The target is the oxidoreductase ylbE from Staphylococcus, or possibly one domain of it. The site combines a helical surface bearing charged and hydrophobic side chains with an adjacent β-strand, and the binder is a 118-residue nanobody (VHH).

Target sequence: MNYTILHPGALTNAAGSGKIEAAQYFDGKGEIPREDVATVLKEIVTSNHFNHQEFQIISGDQDIKDALTQFENETD

Starting design: QVKLEESGGGLVQAGGSLRLSCAASGSISNIFLMGWFRQAPGKEREFVADILIEGGGTYYADSVKGRFTIYRDNYKNTVYLQMNSLKPEDTAVYYCNAISLIIIRHYWGQGTQVTVSS

Backbone model:
């Protein structure tokens, strides 16, 4: 069964920045606007990447597409 | 485990209005996002609008901003797309979709045809 498990940081209602950090694990607390989580979700479901992956996202300094691409390259 | 049922499509004259409805049922507690995509013959499916189930944020494709409004009913698991000032280029099959979290699943409705005549 194909699936992806995504753990966002503490959800906020702030305007999305379009910038995140992705990792298998963050050693601390992070926040992320719901808008940015929605963008990540749409990117994941359209790319059909990250099958059998579990990872975390928080607000960060990379554009969402770049952060996801870099995470995928580093974990595979 | 999540069923999406669309209604409200049909034939309408240019400049007219339609309201699409999408009712969600089943294991719906984990749905994060609901919205609409559309696909015209010979074209790729394109995003139209979506709404965050928590927080109420709404998002629109540039081609529909100011004409379409997405909203939800707090008492029902139903999302609506109010389409005003319709143009022939809005003609497409409109698909409701939902995305869940923490386990990401993408759910689609069967589609409802919208035809806008000149």
């Amino acid at each position: 069964m194909n699936y992806t498990i995504l753990h966002p940081g503490a959800l906020t209602n702030a305007a999305g920045s379009g910038k995140i950090e992705a990792a298998q694990y963050f050693d601390g607390k992070g926040e992320i606007p719901r808008e940015d989580v929605a963008t990540v979700l749409k990117e994941i479901v359209t790319s059909n990447h990250f099958n059998h992956q579990e990872f975390q996202i928080i607000s960060g300094d990379q554009d969402i597409k770049d952060a996801l691409t870099q995470f995928e390259n580093e974990t595979d | 485990q999540v069923k999406l049922e669309e209604s409200g499509g049909g034939l309408v004259q240019a400049g007219g209005s339609l309201r699409l409805s999408c009712a969600a049922s089943g294991s719906i507690s984990n749905i994060f996002l609901m919205g609409w995509f559309r696909q015209a013959p010979g074209k790729e499916r394109e995003f139209v609008a979506d709404i965050l189930i928590e927080g109420g944020g709404t998002y629109y494709a540039d081609s529909v901003k100011g004409r379409f409004t997405i909203y939800r009913d707090n008492y029902k698991n139903t999302v609506y797309l109010q389409m005003n000032s319709l143009k022939p280029e809005d003609t497409a099959v409109y698909y409701c979709n939902a995305i869940s979290l923490i386990i990401i699943r993408h759910y689609w409705g069967q589609g409802t045809q919208v035809t806008v005549s000149s």

All structures and binding effects are computed rather than measured, and may be mistaken. Numbering is sequential along each chain, not by an antibody scheme, and all substitutions are in the binder.

In the starting design, CDR3 residues I102 and I104 form backbone hydrogen bonds with target L6 and T4, respectively, while I99, L101 and H106 add side-chain packing. F32 and L33 of CDR1 rest on the target helix. In CDR2, D50 forms a salt bridge with target K42, L52 and E54 meet target R34, and Y59 meets target E35.

Variant 1 combines L33Y in CDR1 with I99S and S100L in CDR3. Following these substitutions, the binder is predicted to bind far less tightly than the starting design. Originally, L33 contacts target A38 and K42, I99 contacts target L41 and V45, and S100 grazes L41. The variant has no reliable pose. Crowding by the larger side chains or lost hydrophobic packing at position 99 could be responsible.

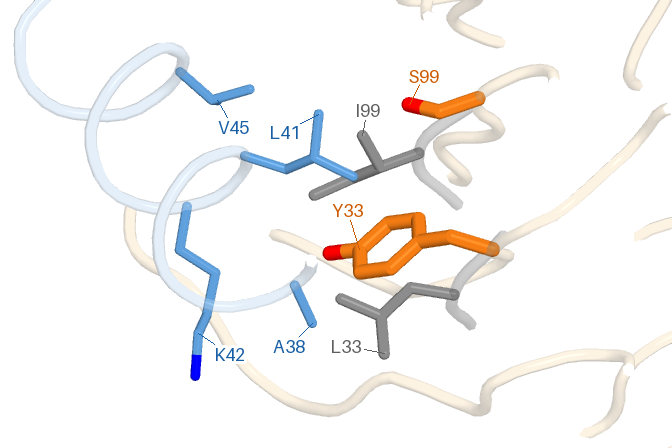
Binder substitutions L33Y and I99S, with old side chains in gray, new ones in orange, and target A38, L41, K42 and V45 in blue. Dashes in these pictures mark polar contacts in a single prediction; a bond that most other predictions lack is treated as absent in the text.

Variant 2 carries R105N in CDR3, and the predicted result is a large loss in affinity from the starting design. R105 makes only glancing contact with target M1, yet the binder cannot be placed with confidence once this long, positive side chain becomes short and neutral. The contacts do not explain the loss.

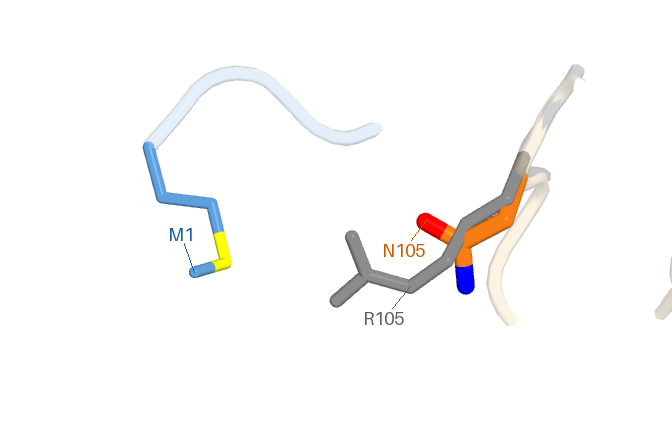
Binder substitution R105N beside target M1.

Variant 3 combines G55Y in CDR2 with I103S and I104V in CDR3. Per the model, these probably lower affinity far below that of the starting design. G55 lies at the fringe of the interface by target N13, I103 brushes target Y3, T4 and I5, and I104 sits against target T4, L6, L41 and I44. No dependable pose emerges. Serine favors a strand less than isoleucine and might loosen the backbone pairing, but the three effects cannot be separated.

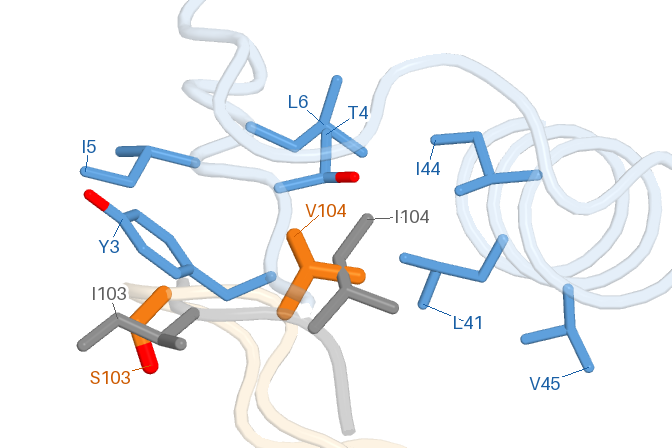
Binder substitutions I104V and I103S with target Y3 to L6, L41, I44 and V45.

Variant 4 pairs G55L with I104S, which is predicted to render the binder far less potent at binding than the starting design. Its placement on the target is uncertain. A small, polar serine is probably a poor replacement for isoleucine among target L6, L41 and I44, although the leucine introduced near target N13 may also contribute.

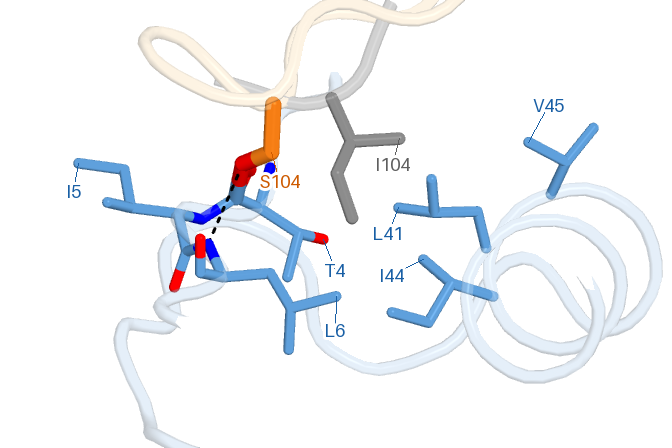
Binder substitution I104S with target T4, L6, L41 and I44.

Variant 5 contains F32W, L33Y and I103K. With the starting design as the baseline, these lower predicted affinity sharply. F32 originally spans target R34, V37, A38 and L41, with L33 beside it on the same helix. No convincing complex is obtained. Enlarging both CDR1 residues may overfill this region, while the effect of a lysine near the target strand is unresolved.

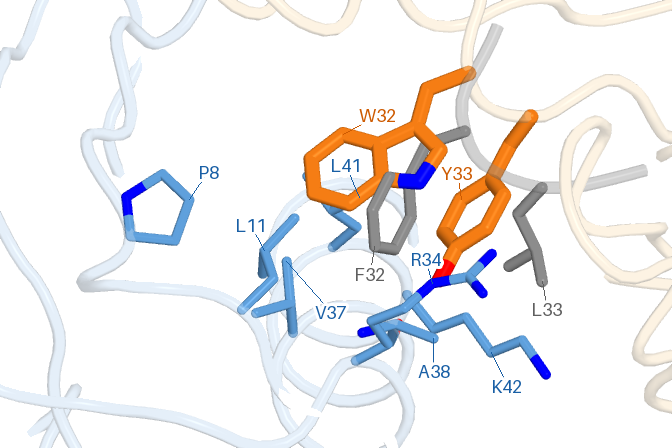
Binder substitutions F32W and L33Y with target R34, V37, A38, L41 and K42.

Variant 6, bearing H106D in CDR3, is expected to stick to the target about as well as the starting design. Aspartate keeps the contact that histidine makes with target V45. Elsewhere, binder L101 gains contact with target V37 and L41, and binder I102 loses contact with target H7. The histidine ring thus appears dispensable, but the substitution offers no clear advantage and is not carried forward.

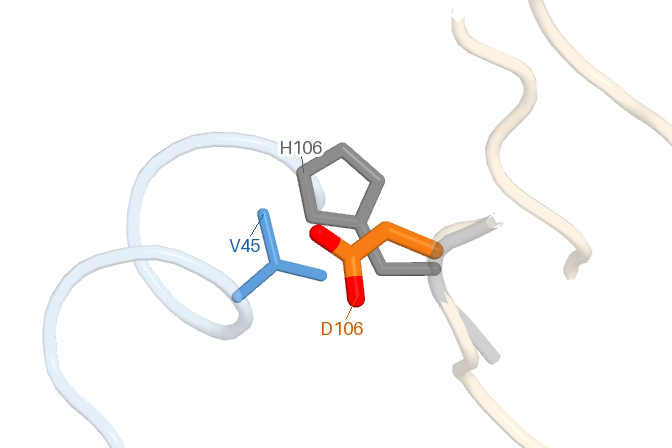
Binder substitution H106D beside target V45.

Variant 7 carries I99M. Following this substitution, the binder is predicted to bind far less tightly than the starting design. I99 lies against target L41 and V45, whereas the methionine variant has no well-defined pose. Both side chains are hydrophobic, so the position may depend on the compact, β-branched shape of isoleucine, which the longer and more flexible methionine lacks.

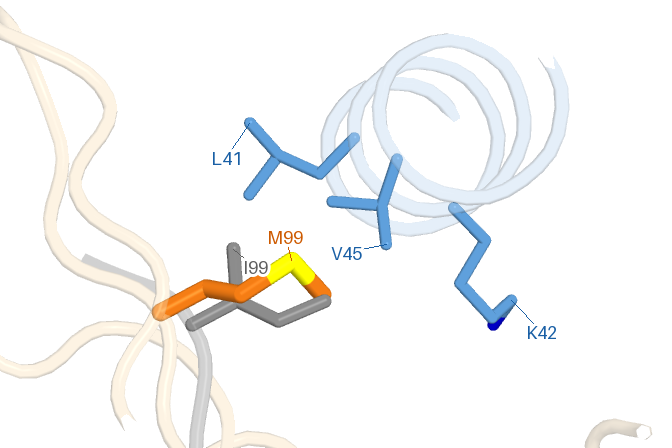
Binder substitution I99M with target L41, K42 and V45.

Variant 8 carries L33Y alone, and the calculation points to a large loss in affinity from the starting design. Leucine fits against target A38 and K42, but no reliable pose is found with tyrosine, whose ring is probably too bulky so close to the helix. This substitution could by itself account for variants 1 and 5, although their other changes need not be harmless.

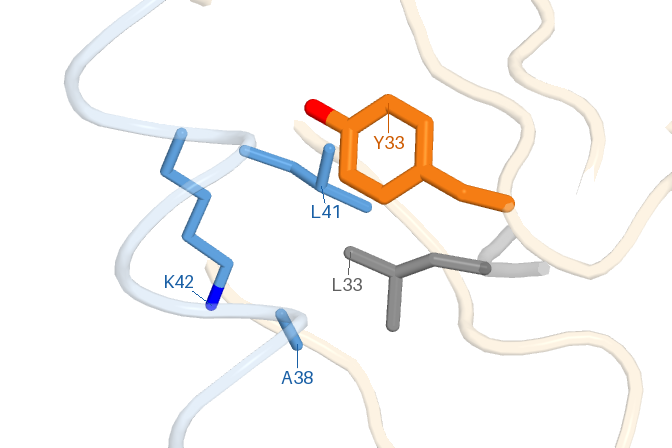
Binder substitution L33Y with target A38, L41 and K42.

Variant 9 pairs N30S in CDR1 with I104V. Per the model, the pair probably boosts affinity over the starting design. Position 30 has no steady target contact before or after. V104 keeps the backbone hydrogen bond with target T4 and the packing against T4 and L41, but no longer reaches target L6 or I44. Valine retains the β-branching that suits a strand and may fit more easily, though the contacts do not explain the gain and neither substitution is tested alone. This becomes the best design so far, and both are carried forward.

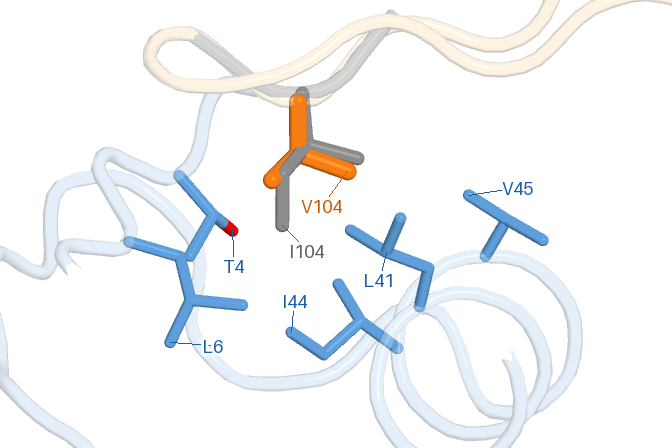
Binder substitution I104V with target T4, L6, L41 and I44.

Variant 10 introduces I28T in CDR1, E54D in CDR2 and I102P in CDR3, which are predicted to render the binder far less potent at binding than the best design so far. Neither residue at position 28 steadily engages the target. The shorter D54 still touches target R34 but loses the salt bridge that E54 makes in the parent design. P102 keeps a backbone hydrogen bond with target L6 and contact with H7, but gives up packing against L6. Binder L101 gains contact with target L41, while binder I99 loses contact with target K42. The missing salt bridge and reduced strand packing are plausible causes.

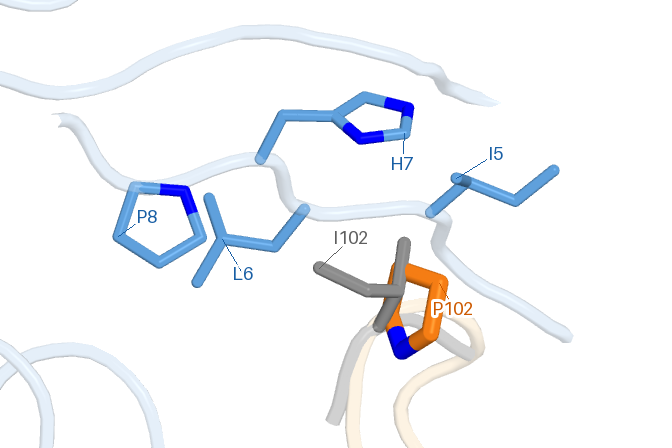
Binder substitution I102P with target I5, L6, H7 and P8.

Variant 11 contains E54Q, V104T and H106W. With the best design so far as the baseline, these greatly lower predicted affinity, and the pose becomes uncertain. Glutamine removes the charge that pairs with target R34, threonine adds a hydroxyl where valine meets target L41, and tryptophan adds bulk where histidine meets target V45. Any of these could be costly.

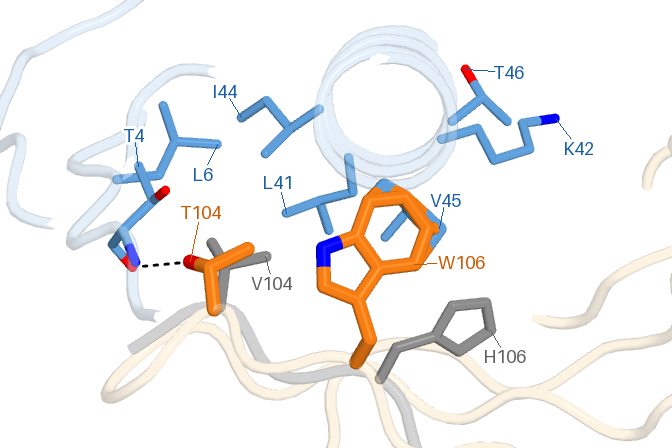
Binder substitutions V104T and H106W with target T4, L6, L41, I44 and V45.

Variant 12, bearing S100V, is expected to stick to the target far worse than the best design so far. S100 only skims target L41, and the variant gives no trustworthy pose, so direct contacts offer little explanation. A small or polar side chain here may support the conformation of CDR3, which would also fit the result with S100L in variant 1.

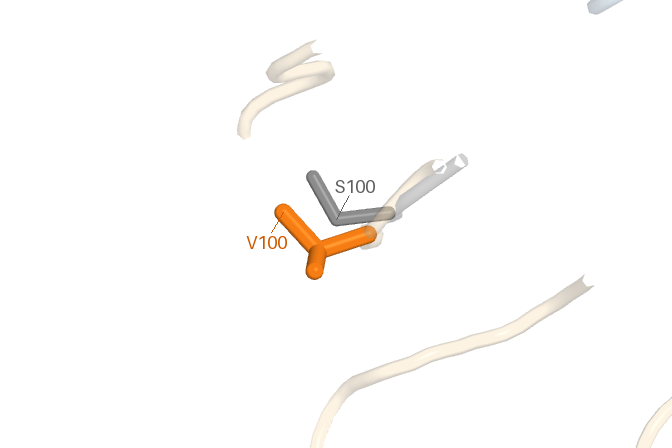
Binder substitution S100V, with no target residue close enough to be drawn.

Variant 13 pairs D50G with L52R in CDR2. Following these substitutions, the binder is predicted to bind far less tightly than the best design so far, and it has no settled position on the target. Glycine removes the carboxylate that pairs with target K42, and arginine places a positive charge where leucine lies against target R34. Both changes probably work against these basic residues, but neither is isolated.

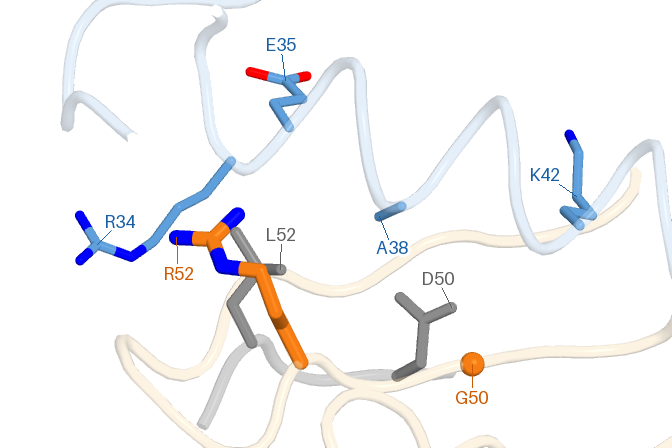
Binder substitutions L52R and D50G with target R34, E35, A38 and K42.

Variant 14 combines L52F, E54W and G55I, and the predicted result is a large loss in affinity from the best design so far. Beforehand, L52 and E54 both contact target R34, and G55 is close to target N13. The new contacts cannot be assigned with confidence. Three larger hydrophobic residues may crowd this polar region, and tryptophan cannot replace the salt bridge from E54.

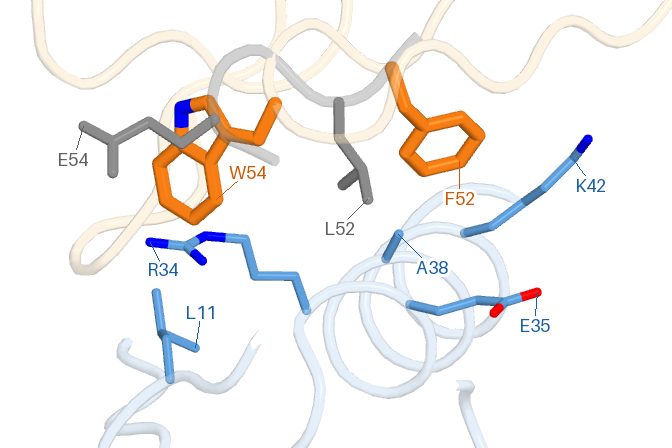
Binder substitutions L52F and E54W with target L11, R34, E35 and A38.

Variant 15 carries G57R in CDR2. Per the model, this probably boosts affinity over the best design so far. Glycine has no lasting contact with the target, whereas arginine reaches target A15 and forms a salt bridge with target E35. The gain belongs to this one substitution and likely reflects the new charge pair, made from a previously unused position. G57R is carried forward with N30S and I104V.

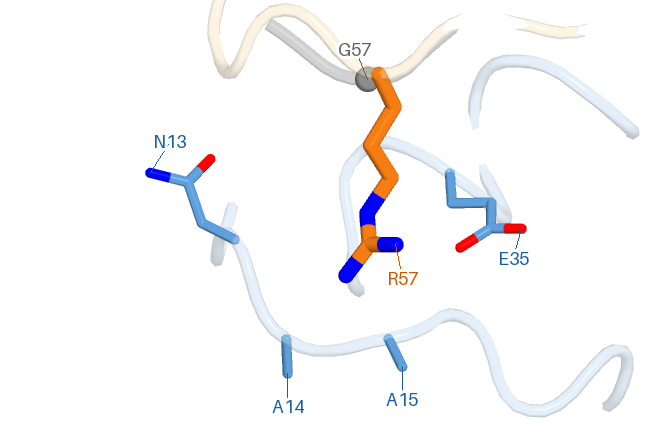
Binder substitution G57R with target N13, A14, A15 and E35.

Variant 16 introduces L52I, G55N and H106E, which are predicted to render the binder more potent at binding than the best design so far. Where L52 contacts only target R34, I52 also reaches E35 and A38. N55 turns a marginal contact with target N13 into a hydrogen bond and lies against both N13 and R34. E106 maintains the contact with target V45. Contacts between binder F32 and target L11, and between binder R57 and target A15, are lost. The closer fit of CDR2 is a plausible source of the gain, though no single substitution can be credited. All three are carried forward.

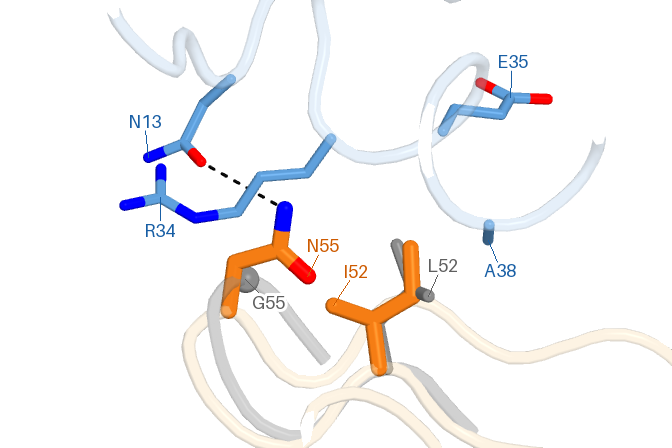
Binder substitutions L52I and G55N with target N13, R34, E35 and A38.

Variant 17 contains L33M, L101M and V104H. With the best design so far as the baseline, these lower predicted affinity steeply. In the parent, L33 meets target A38 and K42, L101 meets target L6 and P8, and V104 meets target T4 and L41. The variant yields no credible pose. Histidine may be too large and polar for position 104, and the flexible methionines may pack less well than the leucines.

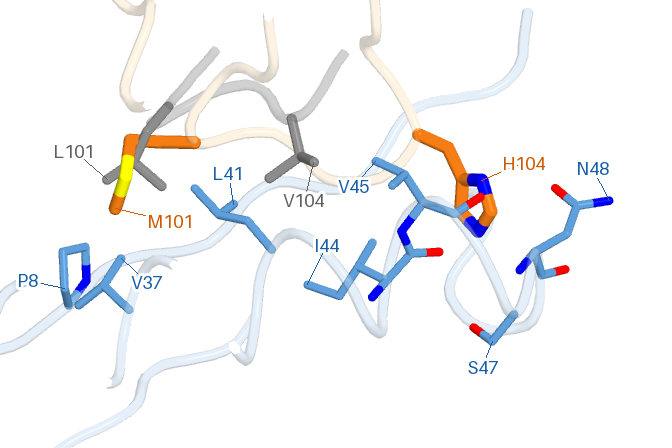
Binder substitutions V104H and L101M, laid onto the earlier design's pose, with target P8, V37, L41, I44 and V45.

Variant 18, bearing V104L, is expected to stick to the target far worse than the best design so far. Valine pairs through its backbone with target T4 and touches target L41, whereas leucine leaves the pose undetermined. Because the equally large isoleucine is accommodated in the starting design, shape probably matters more than size here. Leucine branches farther from the backbone and is less inclined to form a strand.

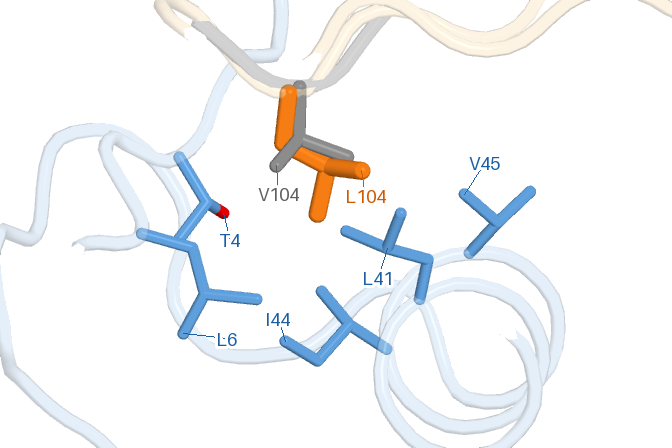
Binder substitution V104L with target T4, L6, L41, I44 and V45.

The best design overall is variant 16, which carries N30S, L52I, G55N, G57R, I104V and H106E. It is predicted to bind far better than the starting design, and its interface is modelled with confidence.

Final design: QVKLEESGGGLVQAGGSLRLSCAASGSISSIFLMGWFRQAPGKEREFVADIIIENGRTYYADSVKGRFTIYRDNYKNTVYLQMNSLKPEDTAVYYCNAISLIIVREYWGQGTQVTVSS

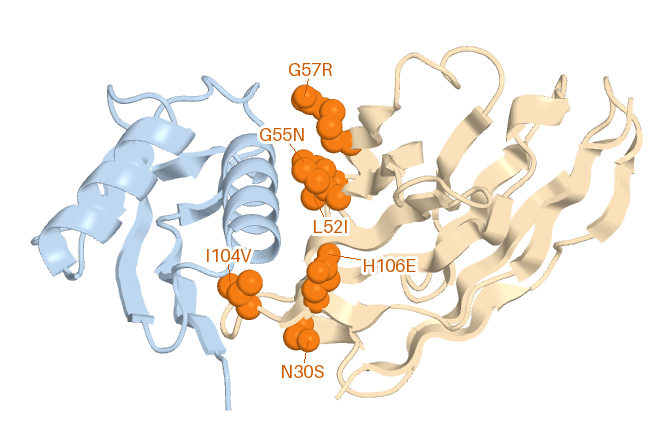
The final complex, with the target in pale blue, the binder in pale orange, and side chains that differ from the starting design as orange spheres.

For this target, the predictions favor a binder that pairs with the strand, covers the neighboring hydrophobic surface and complements the charges on the helix. In CDR3, I102 and V104 supply backbone hydrogen bonds to target L6 and T4, L101 covers target L6 and P8, and I99 covers target L41 and V45. Nonpolar, β-branched side chains appear preferred at positions 99 and 104. In CDR1, the aromatic F32 and aliphatic L33 fit the helix around target A38.

In CDR2, the predictions favor an acid at position 50 facing target K42 and an arginine at 57 facing target E35, with E54 and Y59 retained beside target R34 and E35. I52 against the helix and N55 beside target N13 are favored as part of a combined change. Position 106 in CDR3 accepts histidine or an acid. The predictions disfavor tyrosine at 33, methionine at 99 and leucine at 104 and, on weaker evidence from combined substitutions, polar residues at 104, proline at 102 and bulky hydrophobic residues at 54 and 55. They also favor keeping S100 and R105, even though both make little contact with the target.